# A minibinder for the hydrogenase maturation factor HypA

The starting design is an 84-residue minibinder that lays its first strand alongside a strand of HypA from Chloroflexus aurantiacus.

Target sequence: MHELSIAHNIVTIASDAAAEAGVDRISAVHLRIGALAGVVADALRFSFAIAAEGTPLAGAELIIEEVPVVVFCPDCNAEVTLTNPRLFRCPRCDRPCGQIVHGRELELVALETP

Starting binder: MKRIEIKKSLSPYDNIAVAPIEKKGKWYYARIAYFEEDGEGEELNIYYSDDGKDAIELDVDIPKSEYSKKNWVEVARKIIKKYQ

Predicted structure:
Amino acid sequence: MHELSIAHNIVTIASDAAAEAGVDRISAVHLRIGALAGVVADALRFSFAIAAEGTPLAGAELIIEEVPVVVFCPDCNAEVTLTNPRLFRCPRCDRPCGQIVHGRELELVALETP
Amino acid sequence: MKRIEIKKSLSPYDNIAVAPIEKKGKWYYARIAYFEEDGEGEELNIYYSDDGKDAIELDVDIPKSEYSKKNWVEVARKIIKKYQ
């Protein structure tokens, strides 16, 4: 996991966007984090607080949408959500499913100003 | 209050992949995550389930030097073949 590196990347992107928009403070950062991304939300929040010091992001809240693992099951011809993100089997038919549709996400979606 | 749309990926991962592997009627799920930029955080894990609900990770040490993006499925098959 690279939570501190991810946090610095967030701060860099967000600071550049804030400057381009003519704002000097950001109050919230919206993220989407998939269950497969290997990112622990609390660790990212901690790292972000450190990385954001002395930047327009200081004190900003991370608003995190957690994205479950969704796979395509060819036998059911449907997208299905895994109940255990480590067990790649269809919860409807129990056949193996490795075609990942969602769950890899690690996205910076939006910023909010005060 | 103002909202600034960004919609930008933060992930160096584009190689999170899973391969189901069968051995004697039992399914194992090999998973690899790979950081493109420096390989740090690369991890090969193998799971199975006896009850269809709980995942059990194979208790094996898989050194990073023994697999790559090109061969990780075959490495996983060899490990599974020798496990148990």

Backbone hydrogen bonds join binder residues 2–10 to the target between Leu106 and Thr113. Binder Leu10 sits between that strand and a target helix, while the binder's later strands cover the target loops around Arg86, Phe88 and Pro96. All structures and outcomes here come from computation, with interfaces scored rather than tested experimentally.

## Design 1: K2M, S49Y

Binder Lys2 pairs with target Thr113, and binder Ser49 touches target Leu87. With both replaced, the design probably ranks worse than the start, which stays. Met2 keeps the same contacts, and Tyr49 adds hydrogen bonds to the target loop, but binder Lys53 loses its bond there, perhaps to accommodate the ring.

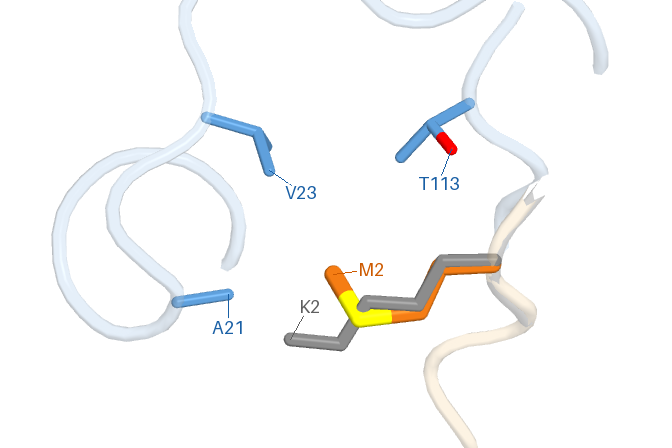
K2M near target Ala21, Val23 and Thr113, with the old side chain gray, the new one orange and target residues blue. These views use one predicted model apiece and draw its polar contacts as dashes; the description keeps to bonds found in a majority of the models.

## Design 2: I4K, I6V, S11E, F35I

Binder Ile4 and Ile6 pair with the target strand, while Ser11 meets target Leu106 and Phe35 grazes target His2. Computed binding goes down, and the replacements are dropped. Pairing at positions 4 and 6 survives and Glu11 hydrogen-bonds to target His2, so the cost may be lost hydrophobic surface.

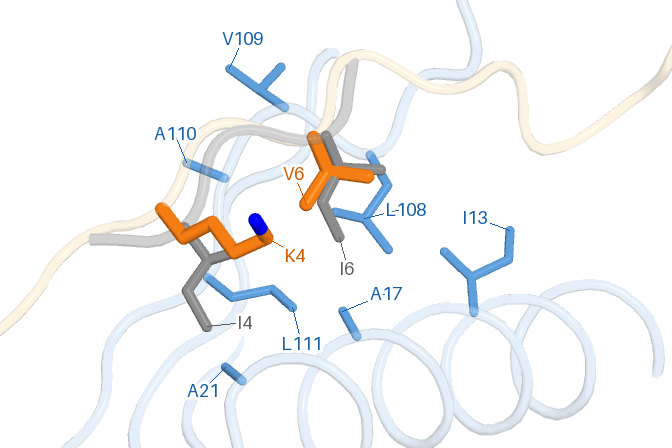
I6V and I4K near target Ala17, Ala21, Leu108 and Leu111.

## Design 3: L10V, N15D

Binder Leu10 rests against target Ile10 and Leu106 through Leu108; binder Asn15 has no lasting partner. This design is predicted to bind more tightly and becomes the current lead. Val10 gains contact and a backbone hydrogen bond with target Asn9, and binder Pro12 reaches target Ile6. The shorter side chain may let the loop settle against the helix, though Asp15, still unpartnered, could also contribute.

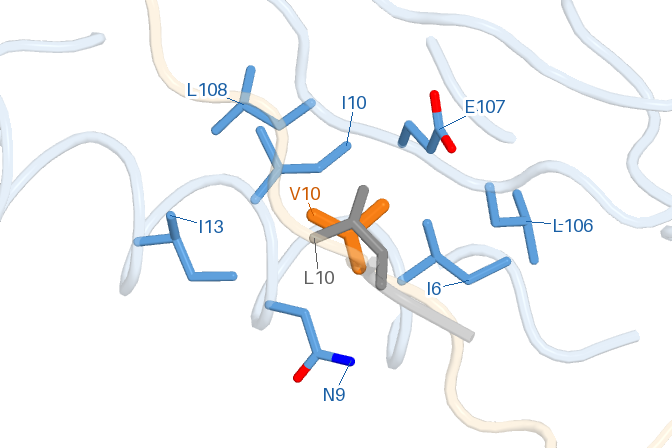
L10V among target Asn9, Ile10, Leu106 and Leu108.

## Design 4: P12D

Binder Pro12 lies against target Ile6. With aspartate there, computed binding goes down sharply, so proline stays. Asp12 hydrogen-bonds to target His2 and touches target Ser5, but leaves the isoleucine. Polar contacts probably cannot repay the loss of a nonpolar ring that also stiffens the loop.

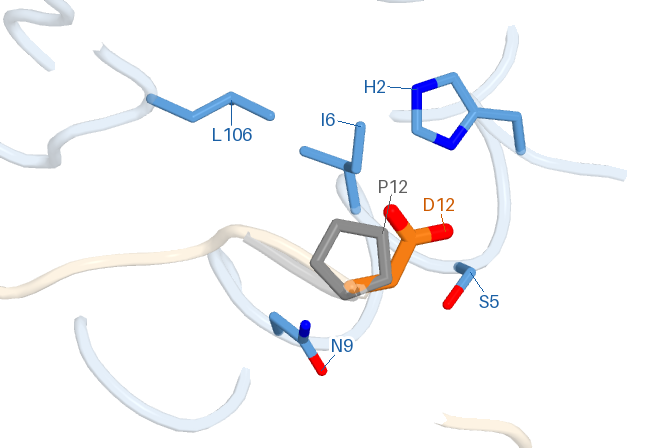
P12D beside target His2, Ser5 and Ile6.

## Design 5: S9N, P12D, E22K, R31I

In the binder, Ser9 skims the target near Leu106, Pro12 meets target Ile6, Glu22 has no stable contact, and Arg31 hydrogen-bonds to the backbone of target Leu36. The result ranks about level with the current lead and is not adopted. Asp12 again bonds to target His2, while Ile31 finds target Arg86 and Phe88. Since P12D alone is so costly, the other replacements seem to offset it.

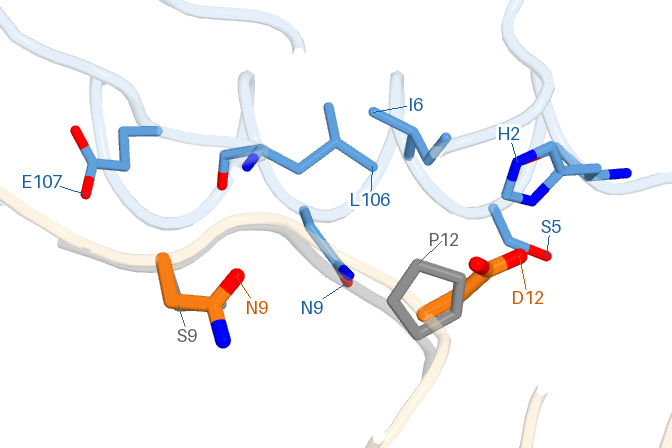
P12D and S9N near target His2, Ser5, Ile6 and Leu106.

## Design 6: S9N, S11A, R31I, D54E

Binder Ser9 and Asp54 only brush the target, Ser11 touches target Leu106, and Arg31 bonds to target Leu36. Superior by the score, this combination becomes the current lead. Ala11 keeps its contact, and Asn9 and Glu54 remain peripheral. Ile31 trades the hydrogen bond for packing against target Arg86 and Phe88. Removing positive charge near that arginine is a plausible benefit, but R31I is never tested alone.

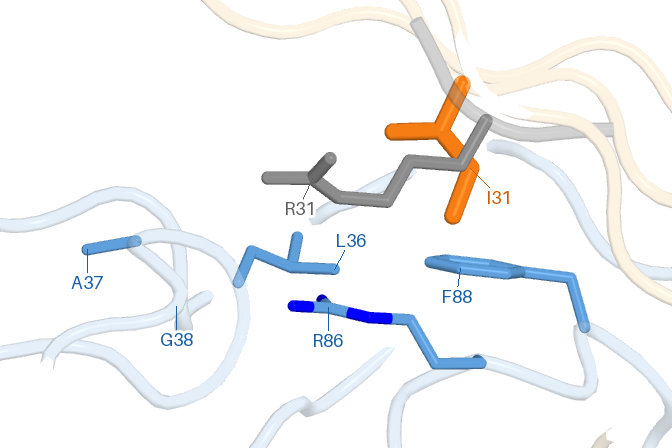
R31I between target Leu36, Arg86 and Phe88.

## Design 7: E5F, Y13F

Binder Glu5 makes glancing contact with target Val109 and Ala110, as binder Tyr13 does with target Ala37 and Leu106. The pair is predicted to be harmful and is set aside. Phe13 sits more firmly on its neighbours, but Phe5 gains nothing. Binder Lys7 loses its backbone pairing with target Leu108, which may outweigh the added packing.

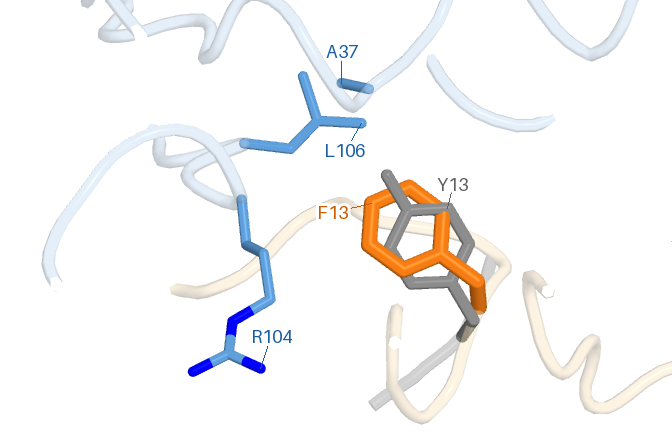
Y13F near target Ala37, Arg104 and Leu106.

## Design 8: L58I

Binder Leu58 occupies a loop with no persistent target contact. Computed binding goes up slightly, making this the current lead. Ile58 is likewise off the interface, so the contacts do not explain the gain.

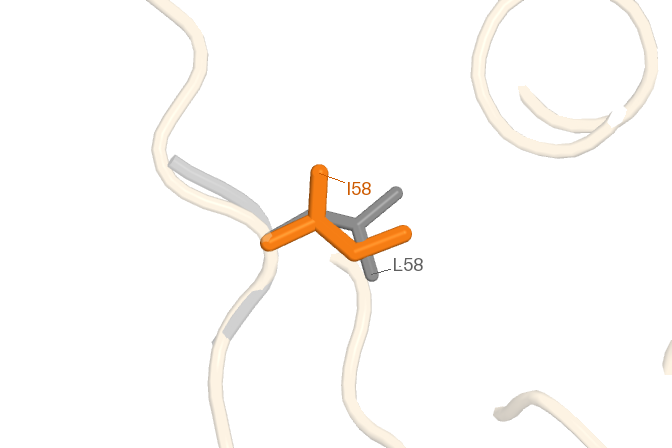
L58I, with no target residue close enough to draw.

## Design 9: N9K, P12D, F35K, K53E

Binder Pro12 now touches target His2 and Ile6, and the backbone of binder Lys53 bonds to target Asn84. Binder Asn9 and Phe35 make little or no contact. The design ranks worse and is dropped. Glu53 keeps the backbone bond and both new lysines stay marginal, but Asp12 has no lasting partner, a likely part of the loss.

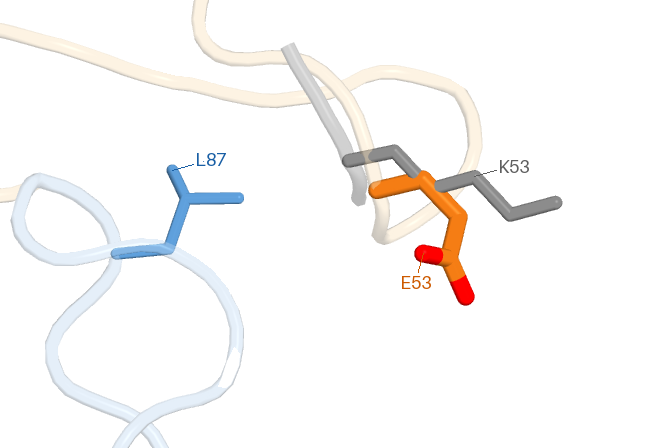
K53E beside target Leu87.

## Design 10: P12D, N45E

Binder Pro12 rests on target His2 and Ile6, while binder Asn45 has no regular partner. The design is slightly inferior by the score, leaving the current lead in place. Asp12 hydrogen-bonds to target His2 and Ser5 while retaining Ile6, and binder Glu45 forms a salt bridge with target Arg86. Either the retained contact or the bridge may soften the loss of proline.

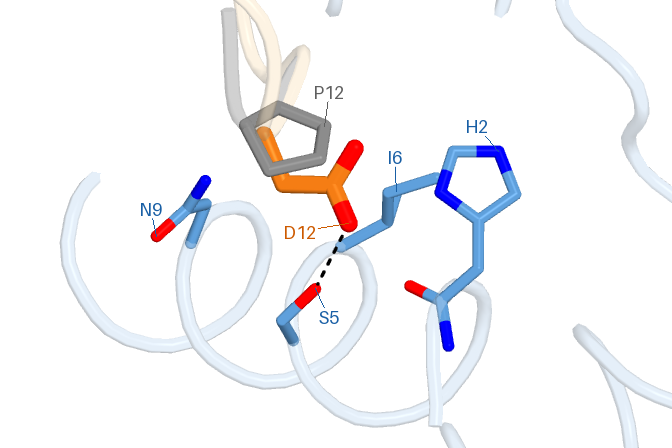
P12D with target His2, Ser5, Ile6 and Asn9.

## Design 11: A11S, D38T

Binder Ala11 leans on target Leu106; binder Asp38 lies off the interface. This design is predicted to bind more weakly and is not kept. Ser11 holds the same contact and Thr38 gains none, but binder Val10 loses packing with target Asn9, and binder Pro12 with target His2. The loop may be seated less well.

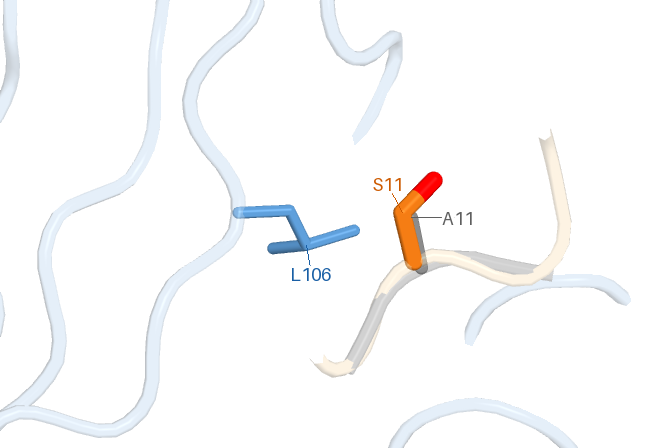
A11S beside target Leu106.

## Design 12: M1K, I4F, W27V, I31Q

Binder Met1 grazes the target's C-terminus, Ile4 pairs with target Leu111, Trp27 covers target Pro96, and Ile31 meets target Arg86 and Phe88. Computed binding goes down, so the current lead stands. Lys1 takes over binder Arg3's salt bridge to target Glu112, Phe4 adds hydrophobic contacts, and Val27 still reaches the proline. Gln31, however, loses both partners, which may explain the decline together with the smaller side chain at 27.

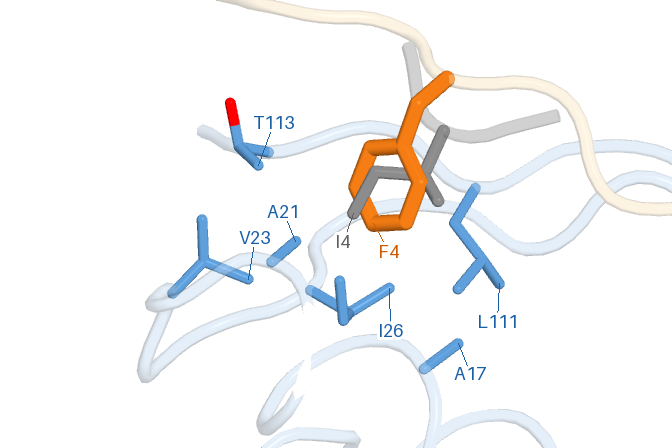
I4F among target Ala17, Ala21, Ile26 and Leu111.

## Design 13: D15H, E42Q, I58L, K78E

Binder Asp15 by now forms a salt bridge with target Arg104, and binder Glu42 touches target His2. Binder Ile58 and Lys78 lack stable target contacts. Together the replacements are predicted to be harmful, and none is kept. His15 only brushes the arginine and Gln42 loses its contact. The missing negative charges plausibly matter, though the slightly favorable L58I is also undone.

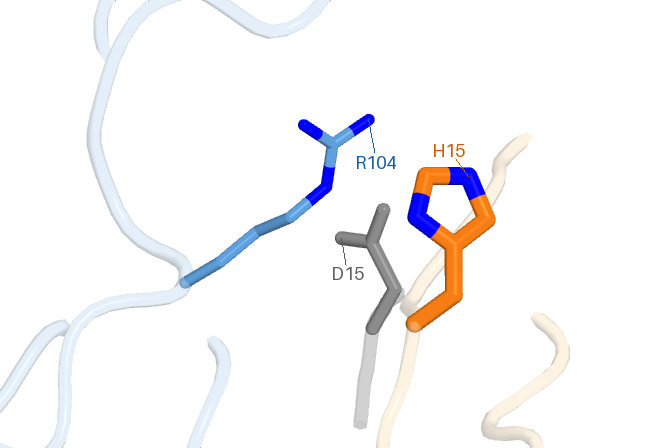
D15H beside target Arg104.

## Design 14: M1S, R3F, I4F, V10N

Binder Met1 is peripheral, Arg3 bridges to target Glu112, Ile4 pairs with target Leu111, and Val10 nestles among target Asn9, Ile10, Leu106 and Glu107. The design ranks far worse and is discarded. Both phenylalanines add contacts, but the salt bridge goes, and Asn10 abandons valine's packing partners for target Ile13 while keeping its strand pairing. A polar amide in this largely hydrophobic spot is a likely culprit, though it is not isolated.

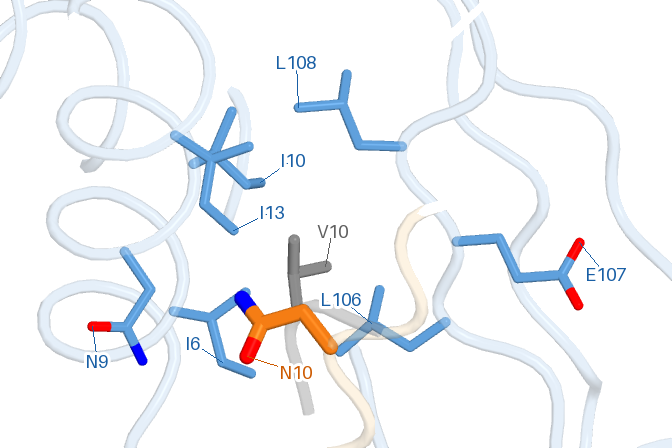
V10N among target Asn9, Ile10, Ile13 and Leu106.

## Design 15: P12D, I62P

Binder Pro12 contacts target His2 and Ile6, whereas binder Ile62 sits in a loop outside the interface. The pair is inferior by the score and is not adopted. Asp12 bonds to target His2 and Ser5 but loses Ile6, again suggesting a poor trade. Pro62 gains no contact, and its share is unknown.

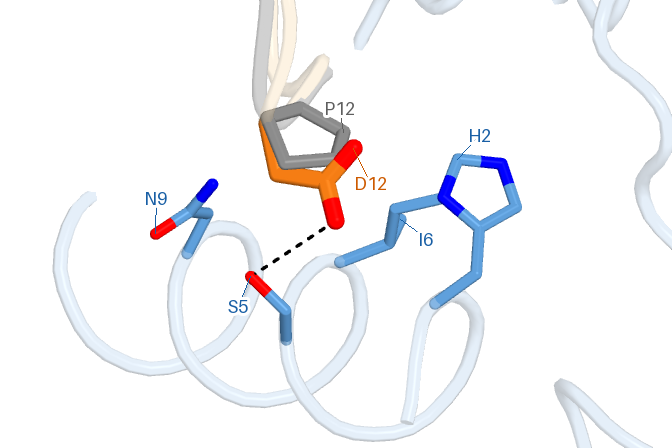
P12D near target His2, Ser5 and Ile6.

## The final design and what HypA wants

Design 8 is the best overall and ranks far better than the start. It carries S9N, L10V, S11A, N15D, R31I, D54E and L58I.

Final binder: MKRIEIKKNVAPYDDIAVAPIEKKGKWYYAIIAYFEEDGEGEELNIYYSDDGKEAIEIDVDIPKSEYSKKNWVEVARKIIKKYQ

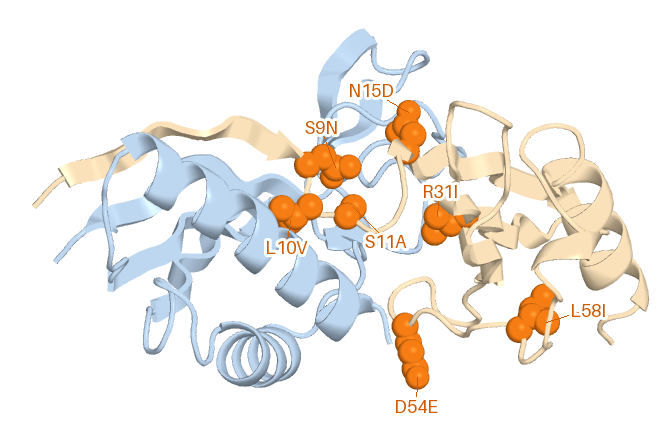
The final complex, with the target pale blue, the binder pale orange and side chains that differ from the start as orange spheres.

The predictions favor a binder strand paired along target Leu106 to Thr113, followed by a compact nonpolar loop of Val10, Ala11 and Pro12 against target Leu106 and the N-terminal helix. They also favor a hydrophobic sheet face, with binder Val18, Pro20, Trp27, Tyr29 and Ile31 covering the target loops around Phe88 and Pro96. Complementary charges complete the modelled interface, binder Arg3 facing target Glu112 and binder Asp15 facing target Arg104. Most of these preferences rest on modelled contacts and grouped replacements.

The clearest thing to avoid is aspartate in place of binder Pro12; polar side chains at binder positions 10, 11 and 31 also look unfavorable. Extra aromatic contacts or hydrogen bonds do not reliably raise predicted affinity when existing contacts are lost alongside them.